The target is a DUF7344 domain-containing protein from unclassified Halobacteriales.

Target sequence: MSSSGESADHSTVPEEVVADLLDSRRRCHLLAQLAASDGEALVEDLVAAVGAAEQNCGPSELDESTLGEVREEVFERHVPKLTATGVVEYDSMLDRLQLETPEVASRAAEELTDSGGNEVSQKQ

Starting nanobody, numbered sequentially along its chain: QVQLQESGGGLVQPGGSLRLSCAASGSISGAAMMGWYRQPPGKQREWVATIFRSGRTSYADSVKGRFAISRDNAKNTVYLQMNDLKPEDTAVYYCNALYGFRISWGQGTQVTVSS

Predicted structure:
Amino acid sequence: MSSSGESADHSTVPEEVVADLLDSRRRCHLLAQLAASDGEALVEDLVAAVGAAEQNCGPSELDESTLGEVREEVFERHVPKLTATGVVEYDSMLDRLQLETPEVASRAAEELTDSGGNEVSQKQ
Amino acid sequence: QVQLQESGGGLVQPGGSLRLSCAASGSISGAAMMGWYRQPPGKQREWVATIFRSGRTSYADSVKGRFAISRDNAKNTVYLQMNDLKPEDTAVYYCNALYGFRISWGQGTQVTVSS
């Protein structure tokens, strides 16, 4: 496997890091939904969209315990990991995420559709 | 599946300009993102620019201020205007498009910047 993705230290995320980021289906959903939302979105909107995608329903059909669980995991595990790797930026004043590496989100979307056995219900 | 075809590549002197086109076989209005990537000789493909459905754009640091991505939904085409070209911009340029969770890639067009 190639490890040469990090030779430029600005816009390139190393392949090992990308592979680790894509090991979580929820993180892949988060990235894909962020891409579908023009590369930036309020965290609460993303949480609803991710939950809806995982449950095969509309965001308004999610109960509050499901939203709370998704929100907690997103803030405690996924946002820190995505910001530490430079894949997203978090703006605490606006409570907004912004996608900094669109190519990683493309990989995440492919992961959700290419898994086959882990069929994922995406937005229409 | 939508097919993508790049055109507009060629040989250009340093400091020159080129405009690449990426024609889609179907509507691009439904694509969440469309982008340009390039593969320099002997190196990995690297991201260049992305345009989102709304028209918002994002660029790699190495091309900011020199390249501009745009889309024309009526013509189902995405463009990459490349100005102030440098030898390090020499690469095969590919476009892609993300529809839902499916990504389509073009075949590539060669850009060579050489005196």
């Amino acid at each position: 496997m190639s490890s040469s993705g990090e030779s430029a230290d600005h816009s390139t995320v190393p392949e090992e890091v990308v592979a680790d980021l894509l090991d979580s289906r929820r993180r892949c959903h988060l990235l894909a939904q962020l891409a579908a939302s023009d590369g930036e979105a309020l965290v609460e909107d993303l949480v609803a969209a991710v939950g809806a995608a995982e449950q095969n329903c509309g965001p308004s059909e999610l109960d509050e315990s499901t939203l709370g669980e998704v929100r907690e995991e997103v803030f405690e595990r996924h946002v820190p990991k995505l910001t530490a790797t430079g894949v997203v930026e978090y703006d605490s004043m606006l409570d907004r995420l912004q996608l900094e590496t669109p190519e990683v989100a493309s990989r995440a979307a492919e992961e959700l559709t290419d898994s086959g056995g882990n069929e994922v219900s995406q937005k229409q | 599946q939508v097919q993508l075809q790049e055109s507009g590549g060629g040989l250009v002197q340093p400091g020159g300009s080129l405009r690449l086109s990426c024609a889609a076989s179907g509507s691009i209005s439904g694509a969440a993102m469309m982008g340009w990537y390039r593969q320099p000789p002997g190196k990995q493909r690297e991201w260049v620019a992305t345009i989102f459905r709304s028209g918002r754009t994002s660029y790699a640091d190495s091309v900011k201020g020199r390249f501009a991505i745009s889309r024309d939904n009526a013509k189902n085409t995405v463009y990459l205007q490349m100005n102030d070209l440098k030898p390090e911009d020499t690469a095969v340029y590919y476009c892609n498009a993300l529809y839902g969770f499916r990504i389509s890639w073009g075949q590539g067009t060669q850009v060579t910047v050489s005196s």

Every structure and every change in binding described here comes from computer prediction, and none has been measured at the bench.

## Position 52

What happens if the binder's Phe52, in CDR2, is changed to Leu? The edit is predicted to destabilize the complex. Leu keeps the side chain hydrophobic while giving up the flat aromatic ring, but neither the starting design nor this mutant is placed on the target with confidence, so contacts cannot explain the difference. The starting design remains the template, the best design so far, on which the next mutant is built.

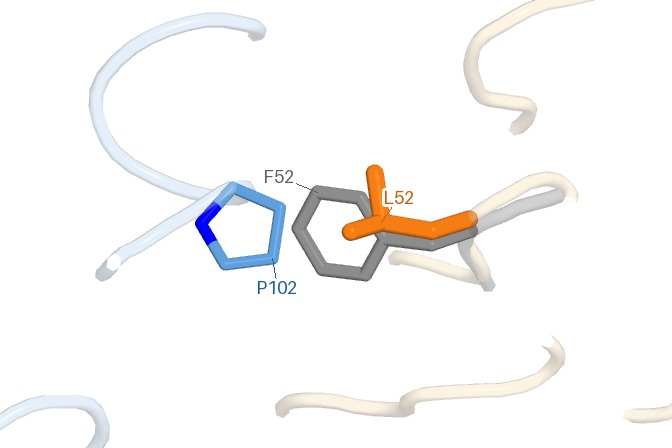
Phe52 to Leu near target Pro102, with the old binder laid onto the new pose, the old side chain gray, the new one orange and the target's residues blue. In every panel, a dashed line is a polar contact in that particular model; the text counts only contacts that most of the models share.

## Position 101

And the same exchange in CDR3, Phe101 to Leu? This is computed to be strongly favorable. Where the template has no reliable placement, the mutant settles on the target with Leu101 against Ala32 and Gln33 of a target helix. A smaller, nonaromatic side chain may fit this surface more easily than a rigid ring, though there are no trustworthy Phe contacts to compare. The mutant becomes the template.

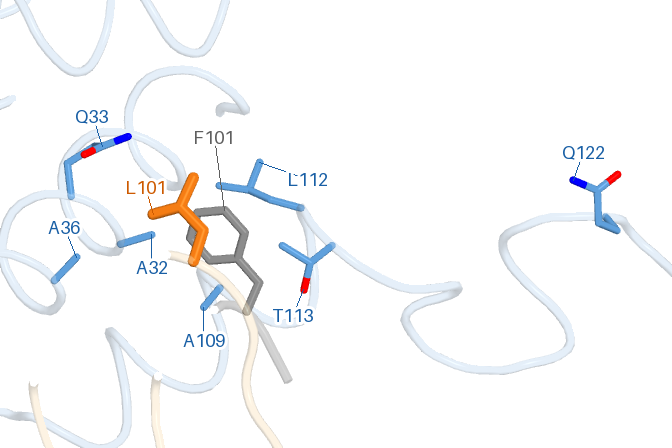
Phe101 to Leu, with target residues including Ala32, Gln33 and Ala109.

## Positions 56 and 103

How does the binder fare with Arg56 to Asn in CDR2 and Ile103 to Leu in CDR3? The pair is predicted to destabilize the complex greatly. In the template, Arg56 forms a salt bridge with target Glu40, hydrogen-bonds to the backbone of Gly39 and lies along Gln98, while Ile103 rests on target Ser106 and Glu110. The mutant has no dependable binding mode. Asn lacks the charge and reach of Arg, and Leu branches differently from Ile, so either edit could be responsible. Neither is kept.

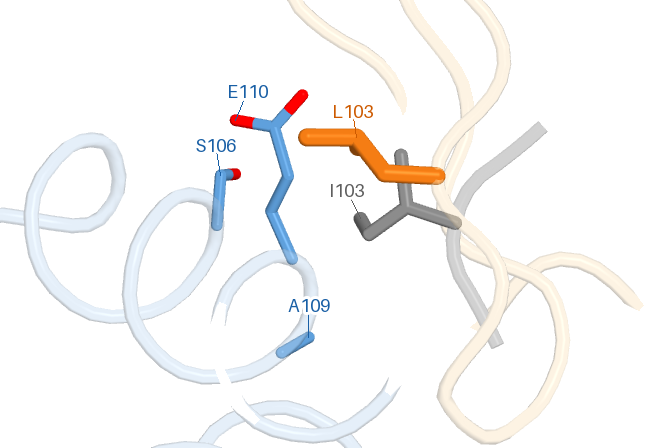
Ile103 to Leu, with target Ser106, Ala109 and Glu110.

## Positions 56 and 59

Suppose Arg56 to Asn comes with Tyr59 to Leu, also in CDR2? The result is computed to be highly unfavorable, and the template stands. Tyr59 has no consistent contact with the target, whereas Arg56 reaches target Gly39, Glu40 and Gln98. The mutant again cannot be positioned with confidence. Suspicion falls on the shared loss of Arg56, but that edit is not tested alone, and Tyr59 could help support the binder's own structure.

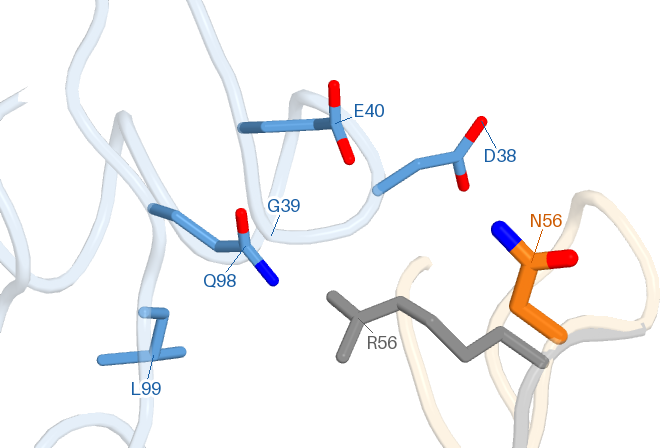
Arg56 to Asn, with target residues including Gly39, Glu40 and Gln98.

## Positions 32 and 53

What about Ala32 to Tyr in CDR1, together with Arg53 to Ser in CDR2? A large destabilization of the complex is predicted. The binder's Ala32 sits against target Ala36, and Arg53 uses its backbone to hydrogen-bond to target Asp38. With both edits, the placement becomes uncertain. Ser still offers that backbone, while Tyr puts a large ring where a methyl group fits, so crowding is a plausible but unproven cause. Both edits are dropped.

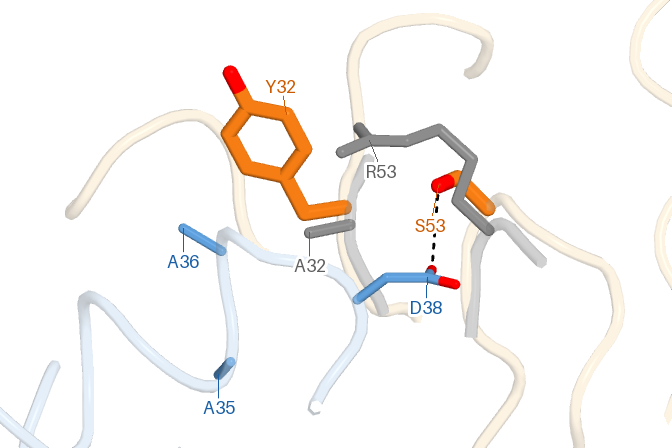
Ala32 to Tyr and Arg53 to Ser, with target Ala35, Ala36 and Asp38.

## Position 54

Does it matter if Ser54 in CDR2 is changed to Asn? In this template it does, and the edit is computed to be unfavorable. The backbone of Ser54 hydrogen-bonds to target Asp38, whereas Asn54 only grazes Asp38 and Glu40. Since a backbone bond is lost, the longer side chain may be shifting how the loop meets this acidic patch. Ser54 stays.

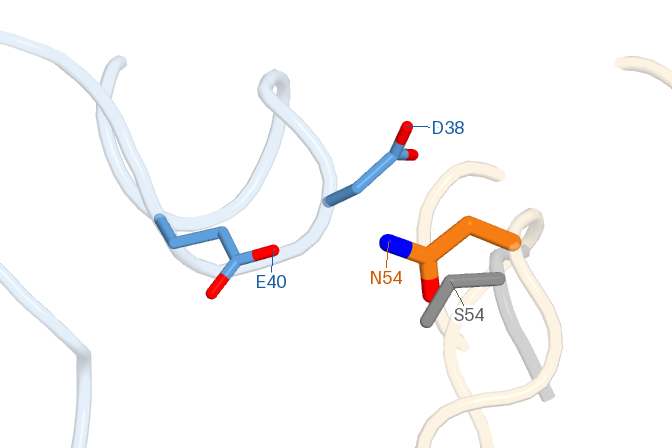
Ser54 to Asn, with target Asp38 and Glu40.

## Position 53

What does removing a positive charge do, with Arg53 to Met? Predicted stability is essentially unchanged. The backbone hydrogen bond from position 53 to target Asp38 gives way to a faint contact, but the binder's Arg56 gains a hydrogen bond to the backbone of Asp38, which may compensate. The charge at 53 thus seems dispensable here, and the template carries on with Arg.

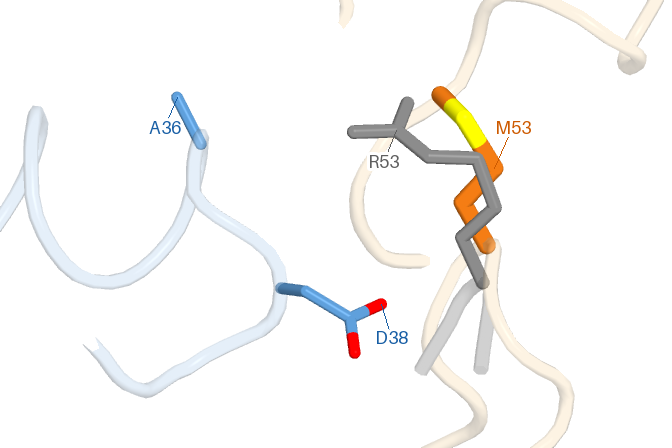
Arg53 to Met, with target Ala36 and Asp38.

## Position 50

Can a methyl group stand in for a hydroxyl, as in Thr50 to Val in CDR2? This edit is predicted to destabilize the complex. Both side chains touch target Pro102, but in the mutant the binder's Met33 and Phe52 lose contact with that proline, and Phe52 also leaves target Leu99. Polar links appear: binder Arg45 to target Glu110, Arg56 to the Asp38 backbone, and Asn96 to Ser106. They apparently do not repay the lost hydrophobic packing, and Thr50 is retained.

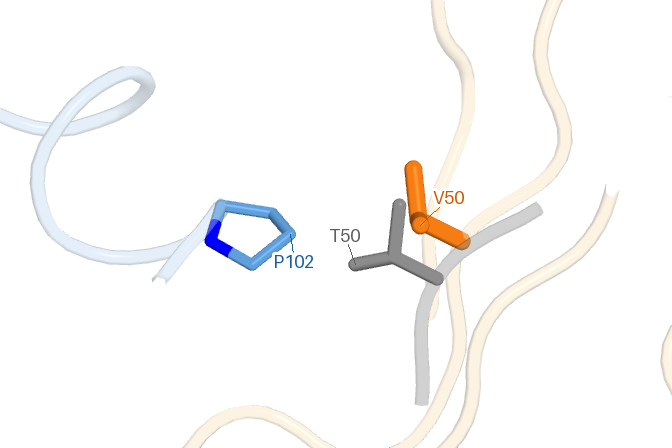
Thr50 to Val, with target Pro102.

## Position 29

What follows from Ser29 to Phe, which puts an aromatic ring in CDR1? The edit is predicted to stabilize the complex. Neither residue keeps a contact with the target, so the effect is presumably indirect, perhaps through the shape of the loop. Elsewhere, binder Asn96 gains a hydrogen bond to target Ser106 and binder Arg102 comes against target Thr113, while Arg56 leaves target Gln98. Phe29 joins Leu101 in the template.

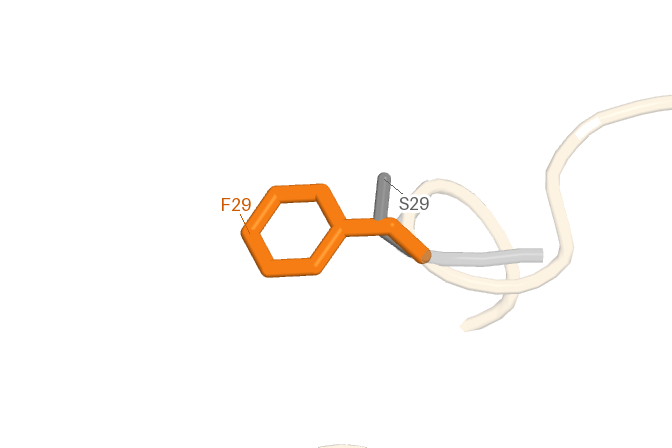
Ser29 to Phe, with no target residue close enough to draw.

## Position 54 with Phe29 present

How does Ser54 to Asn behave in this template? It is computed to be about neutral. Ser54 hydrogen-bonds to target Asp38 through both backbone and side chain, while Asn54 scarcely reaches it. Binder Arg53 trades its backbone bond to Asp38 for a salt bridge and side-chain packing, which may offset the loss. The binder's Asn96 and Arg102 also let go of target Ser106 and Thr113. With no net gain, the edit is left out.

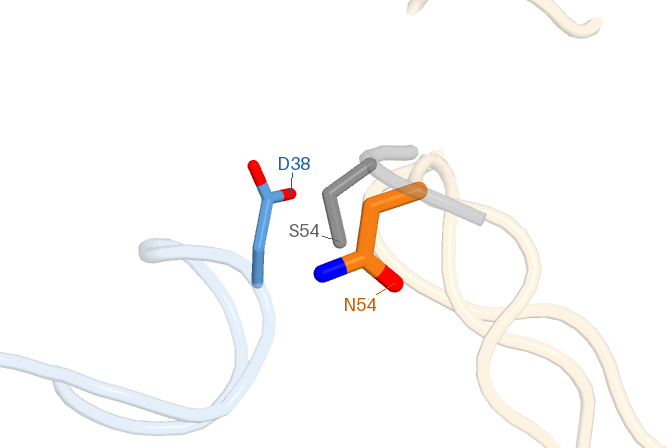
Ser54 to Asn, with target Asp38.

## Position 32

What is the effect of a modest enlargement in CDR1, Ala32 to Val? It is computed to be strongly unfavorable. Val still touches target Ala36, but binder Leu98 loses target Ala35 and Ala36, and the bond from Asn96 to target Ser106 disappears. Binder Leu101 picks up target Ala109 and Leu112, evidently without making up the difference. The extra bulk probably pushes neighboring residues off the helix, which would also fit the earlier mutant containing Tyr32. The template keeps Ala.

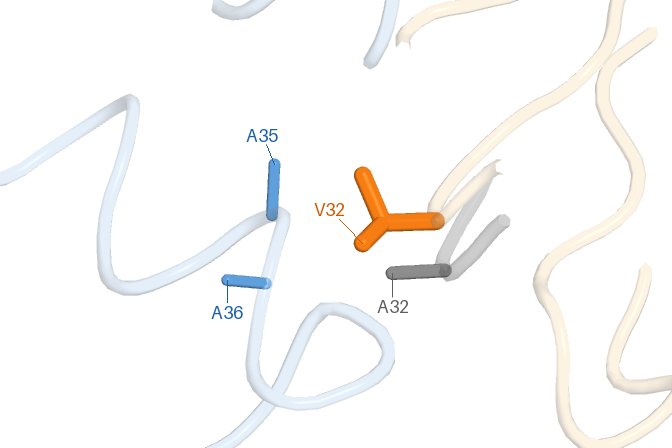
Binder Ala32 to Val, with target Ala35 and Ala36.

## Positions 59 and 98

Where do Tyr59 to Leu and, in CDR3, Leu98 to Ile lead? Together they are predicted to destabilize the complex severely. In the template, Tyr59 just brushes target His10, and Leu98 covers target Ala35 and Ala36. No convincing arrangement emerges for the mutant. Ile branches closer to the backbone and may suit those alanines poorly, but Tyr59 to Leu has now appeared in another very unfavorable pair, so it cannot be cleared. Neither edit goes forward.

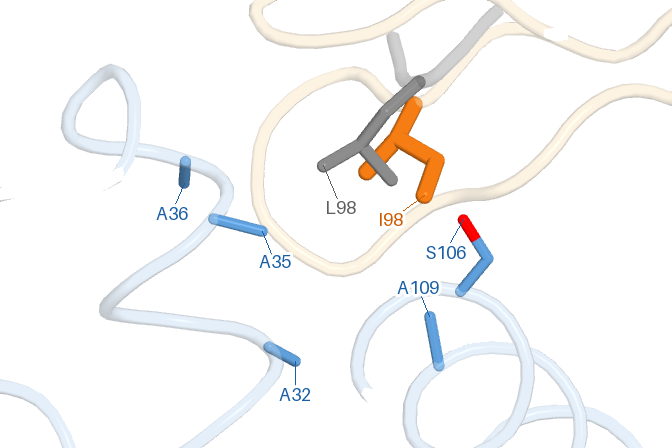
Leu98 to Ile, with target residues including Ala35 and Ala36.

## Positions 57 and 103

What comes of combining Thr57 to Ile in CDR2 with Ile103 to Val? The combination is computed to be favorable. Position 57 has no lasting target contact with either residue, and the shorter Val103 keeps target Glu110 while releasing Ser106. Binder Arg53 gains a salt bridge to target Asp38, and Arg56 returns to target Gln98, although Arg53 and Ser54 lose their hydrogen bonds to Asp38. These trades do not clearly explain the gain, and neither edit can be credited alone. Both enter the template.

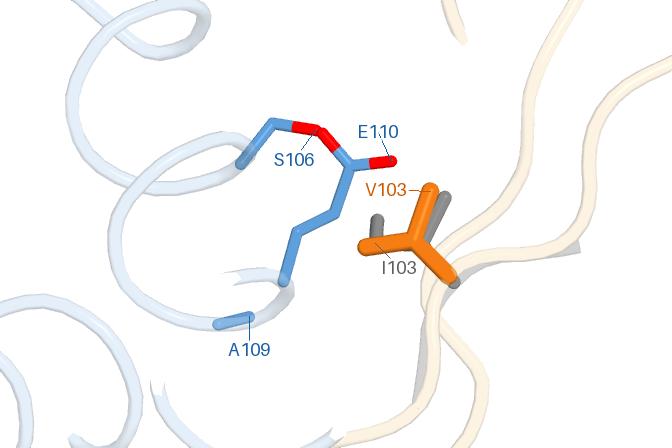
Ile103 to Val, with target Ser106, Ala109 and Glu110.

## Position 103

What if that side chain grows, with Val103 to Tyr? The prediction is a sharp destabilization of the complex. Val103 lies against Glu110 on a target helix, while the Tyr mutant finds no reliable seat on the target. Both Ile and Val are accommodated here, which suggests room for a compact branched group but not for a long aromatic one. Val103 remains.

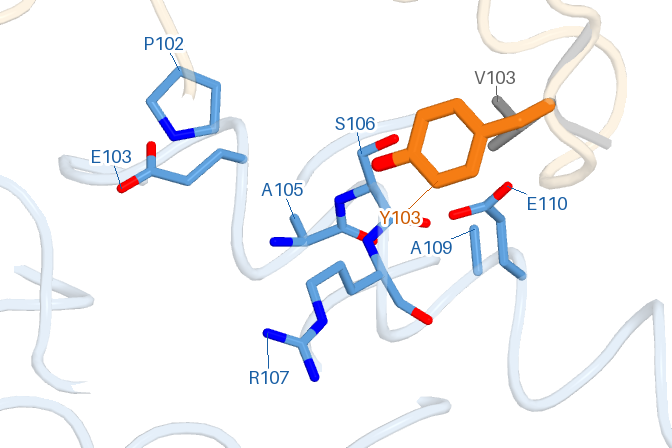
Val103 to Tyr, laid onto the template's pose, with target residues including Ser106, Ala109 and Glu110.

## Position 54 with Ile57 and Val103 present

And Ser54 to Asn in this setting? It makes no appreciable difference to predicted stability. Ser54 now only skims target Asp38, so it has little to lose, and Asn54 forms a hydrogen bond to target Glu40. Binder Ser58 also meets target Pro102, but binder Asp61 approaches the like-charged target Asp9, and repulsion may cancel the gains. The template is unchanged.

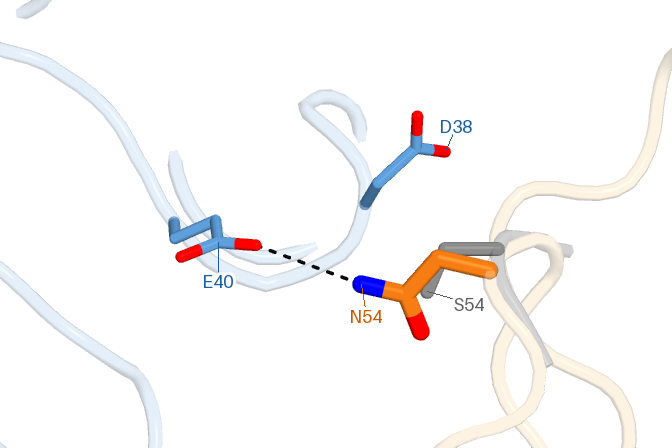
Ser54 to Asn, with target Asp38 and Glu40.

## Positions 99 and 101

How does CDR3 respond to Tyr99 to Leu along with Leu101 to Ile? The pair is computed to be roughly neutral. The binder's position 99 makes no regular target contact before or after. Ile101 keeps target Ala32 and exchanges Gln33 for Thr113, suggesting that this site accepts either aliphatic shape, although opposing effects of the edits could be hidden. Neither is adopted.

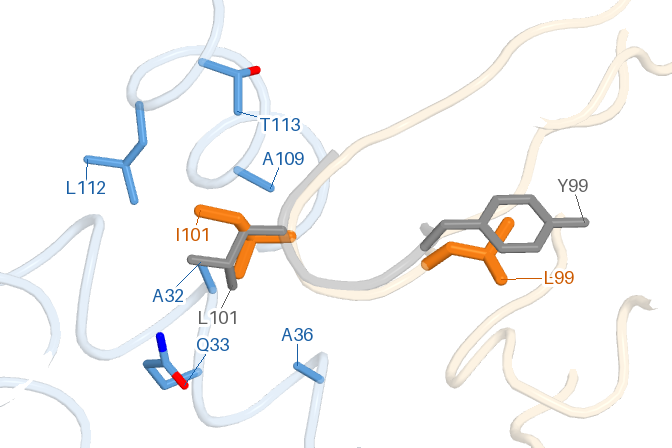
Tyr99 to Leu and Leu101 to Ile, with target residues including Ala32, Gln33 and Thr113.

## Position 29 revisited

What happens on going back from Phe29 to Ser? The reversal is predicted to destabilize the complex. Again neither residue holds on to the target, so contacts offer no explanation. The result does agree with the earlier comparison, showing that the computed preference for Phe survives the edits at 57 and 103. Phe29 stays.

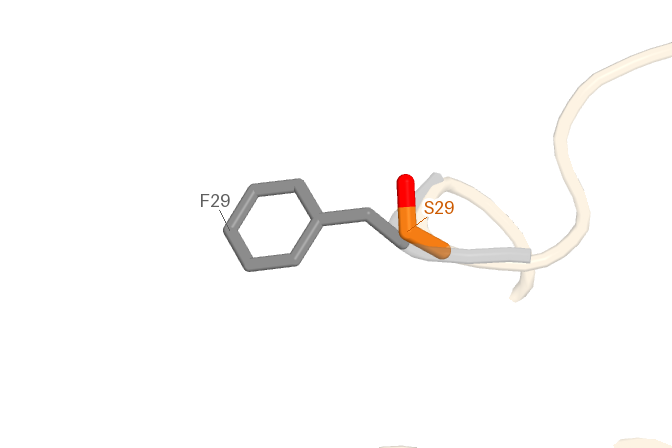
Phe29 to Ser, with no target residue near enough to draw.

## The design and its target

The best design overall carries Ser29 to Phe, Thr57 to Ile, Phe101 to Leu and Ile103 to Val. Its complex is predicted to be far more stable than the starting one, with a confidently modelled interface.

Final sequence: QVQLQESGGGLVQPGGSLRLSCAASGSIFGAAMMGWYRQPPGKQREWVATIFRSGRISYADSVKGRFAISRDNAKNTVYLQMNDLKPEDTAVYYCNALYGLRVSWGQGTQVTVSS

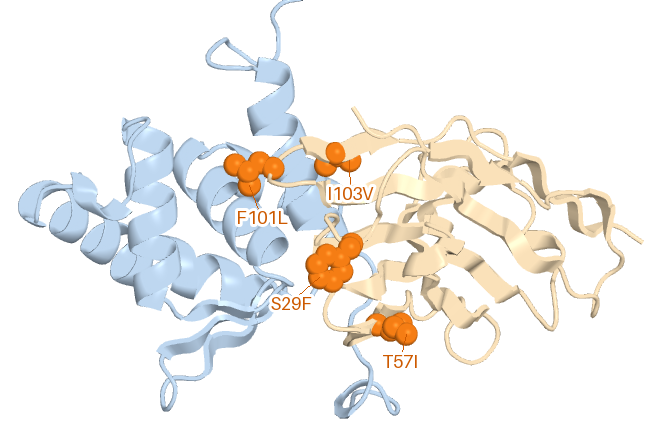
The whole final complex, with the target pale blue, the binder pale orange and the side chains that differ from the start as orange spheres.

What does this target want from a binder? Against its helices, the predictions favor compact, nonpolar side chains: Leu101 on target Ala32 and Gln33, Ala32 on target Ala36, Leu98 on target Ala35, and Val103 on target Glu110. Around target Pro102, the modelled interface relies on the binder's Met33, Trp47 and Thr50, with Phe52 nearby on target Leu99. Binder Asn96 and Trp105 add hydrogen bonds to target Ser106 and Glu110.

At the target's acidic loop and adjoining strands, the predictions favor keeping the long, hydrogen-bonding Arg56, which reaches the backbones of Gly39 and Leu99, although its replacement is tested only in pairs. Binder Arg53 forms a salt bridge with target Asp38, but its charge seems less essential. Away from the contact surface, Phe29 is preferred, and Ile57 is supported only alongside Val103.

The predictions argue against aromatic rings at binder positions 101 and 103, extra bulk at 32, Val at 50 and Leu at 52, and they show no benefit from Asn54. Above all, they favor preserving the close hydrophobic fit, since new contacts elsewhere do not appear to make up for disturbing it.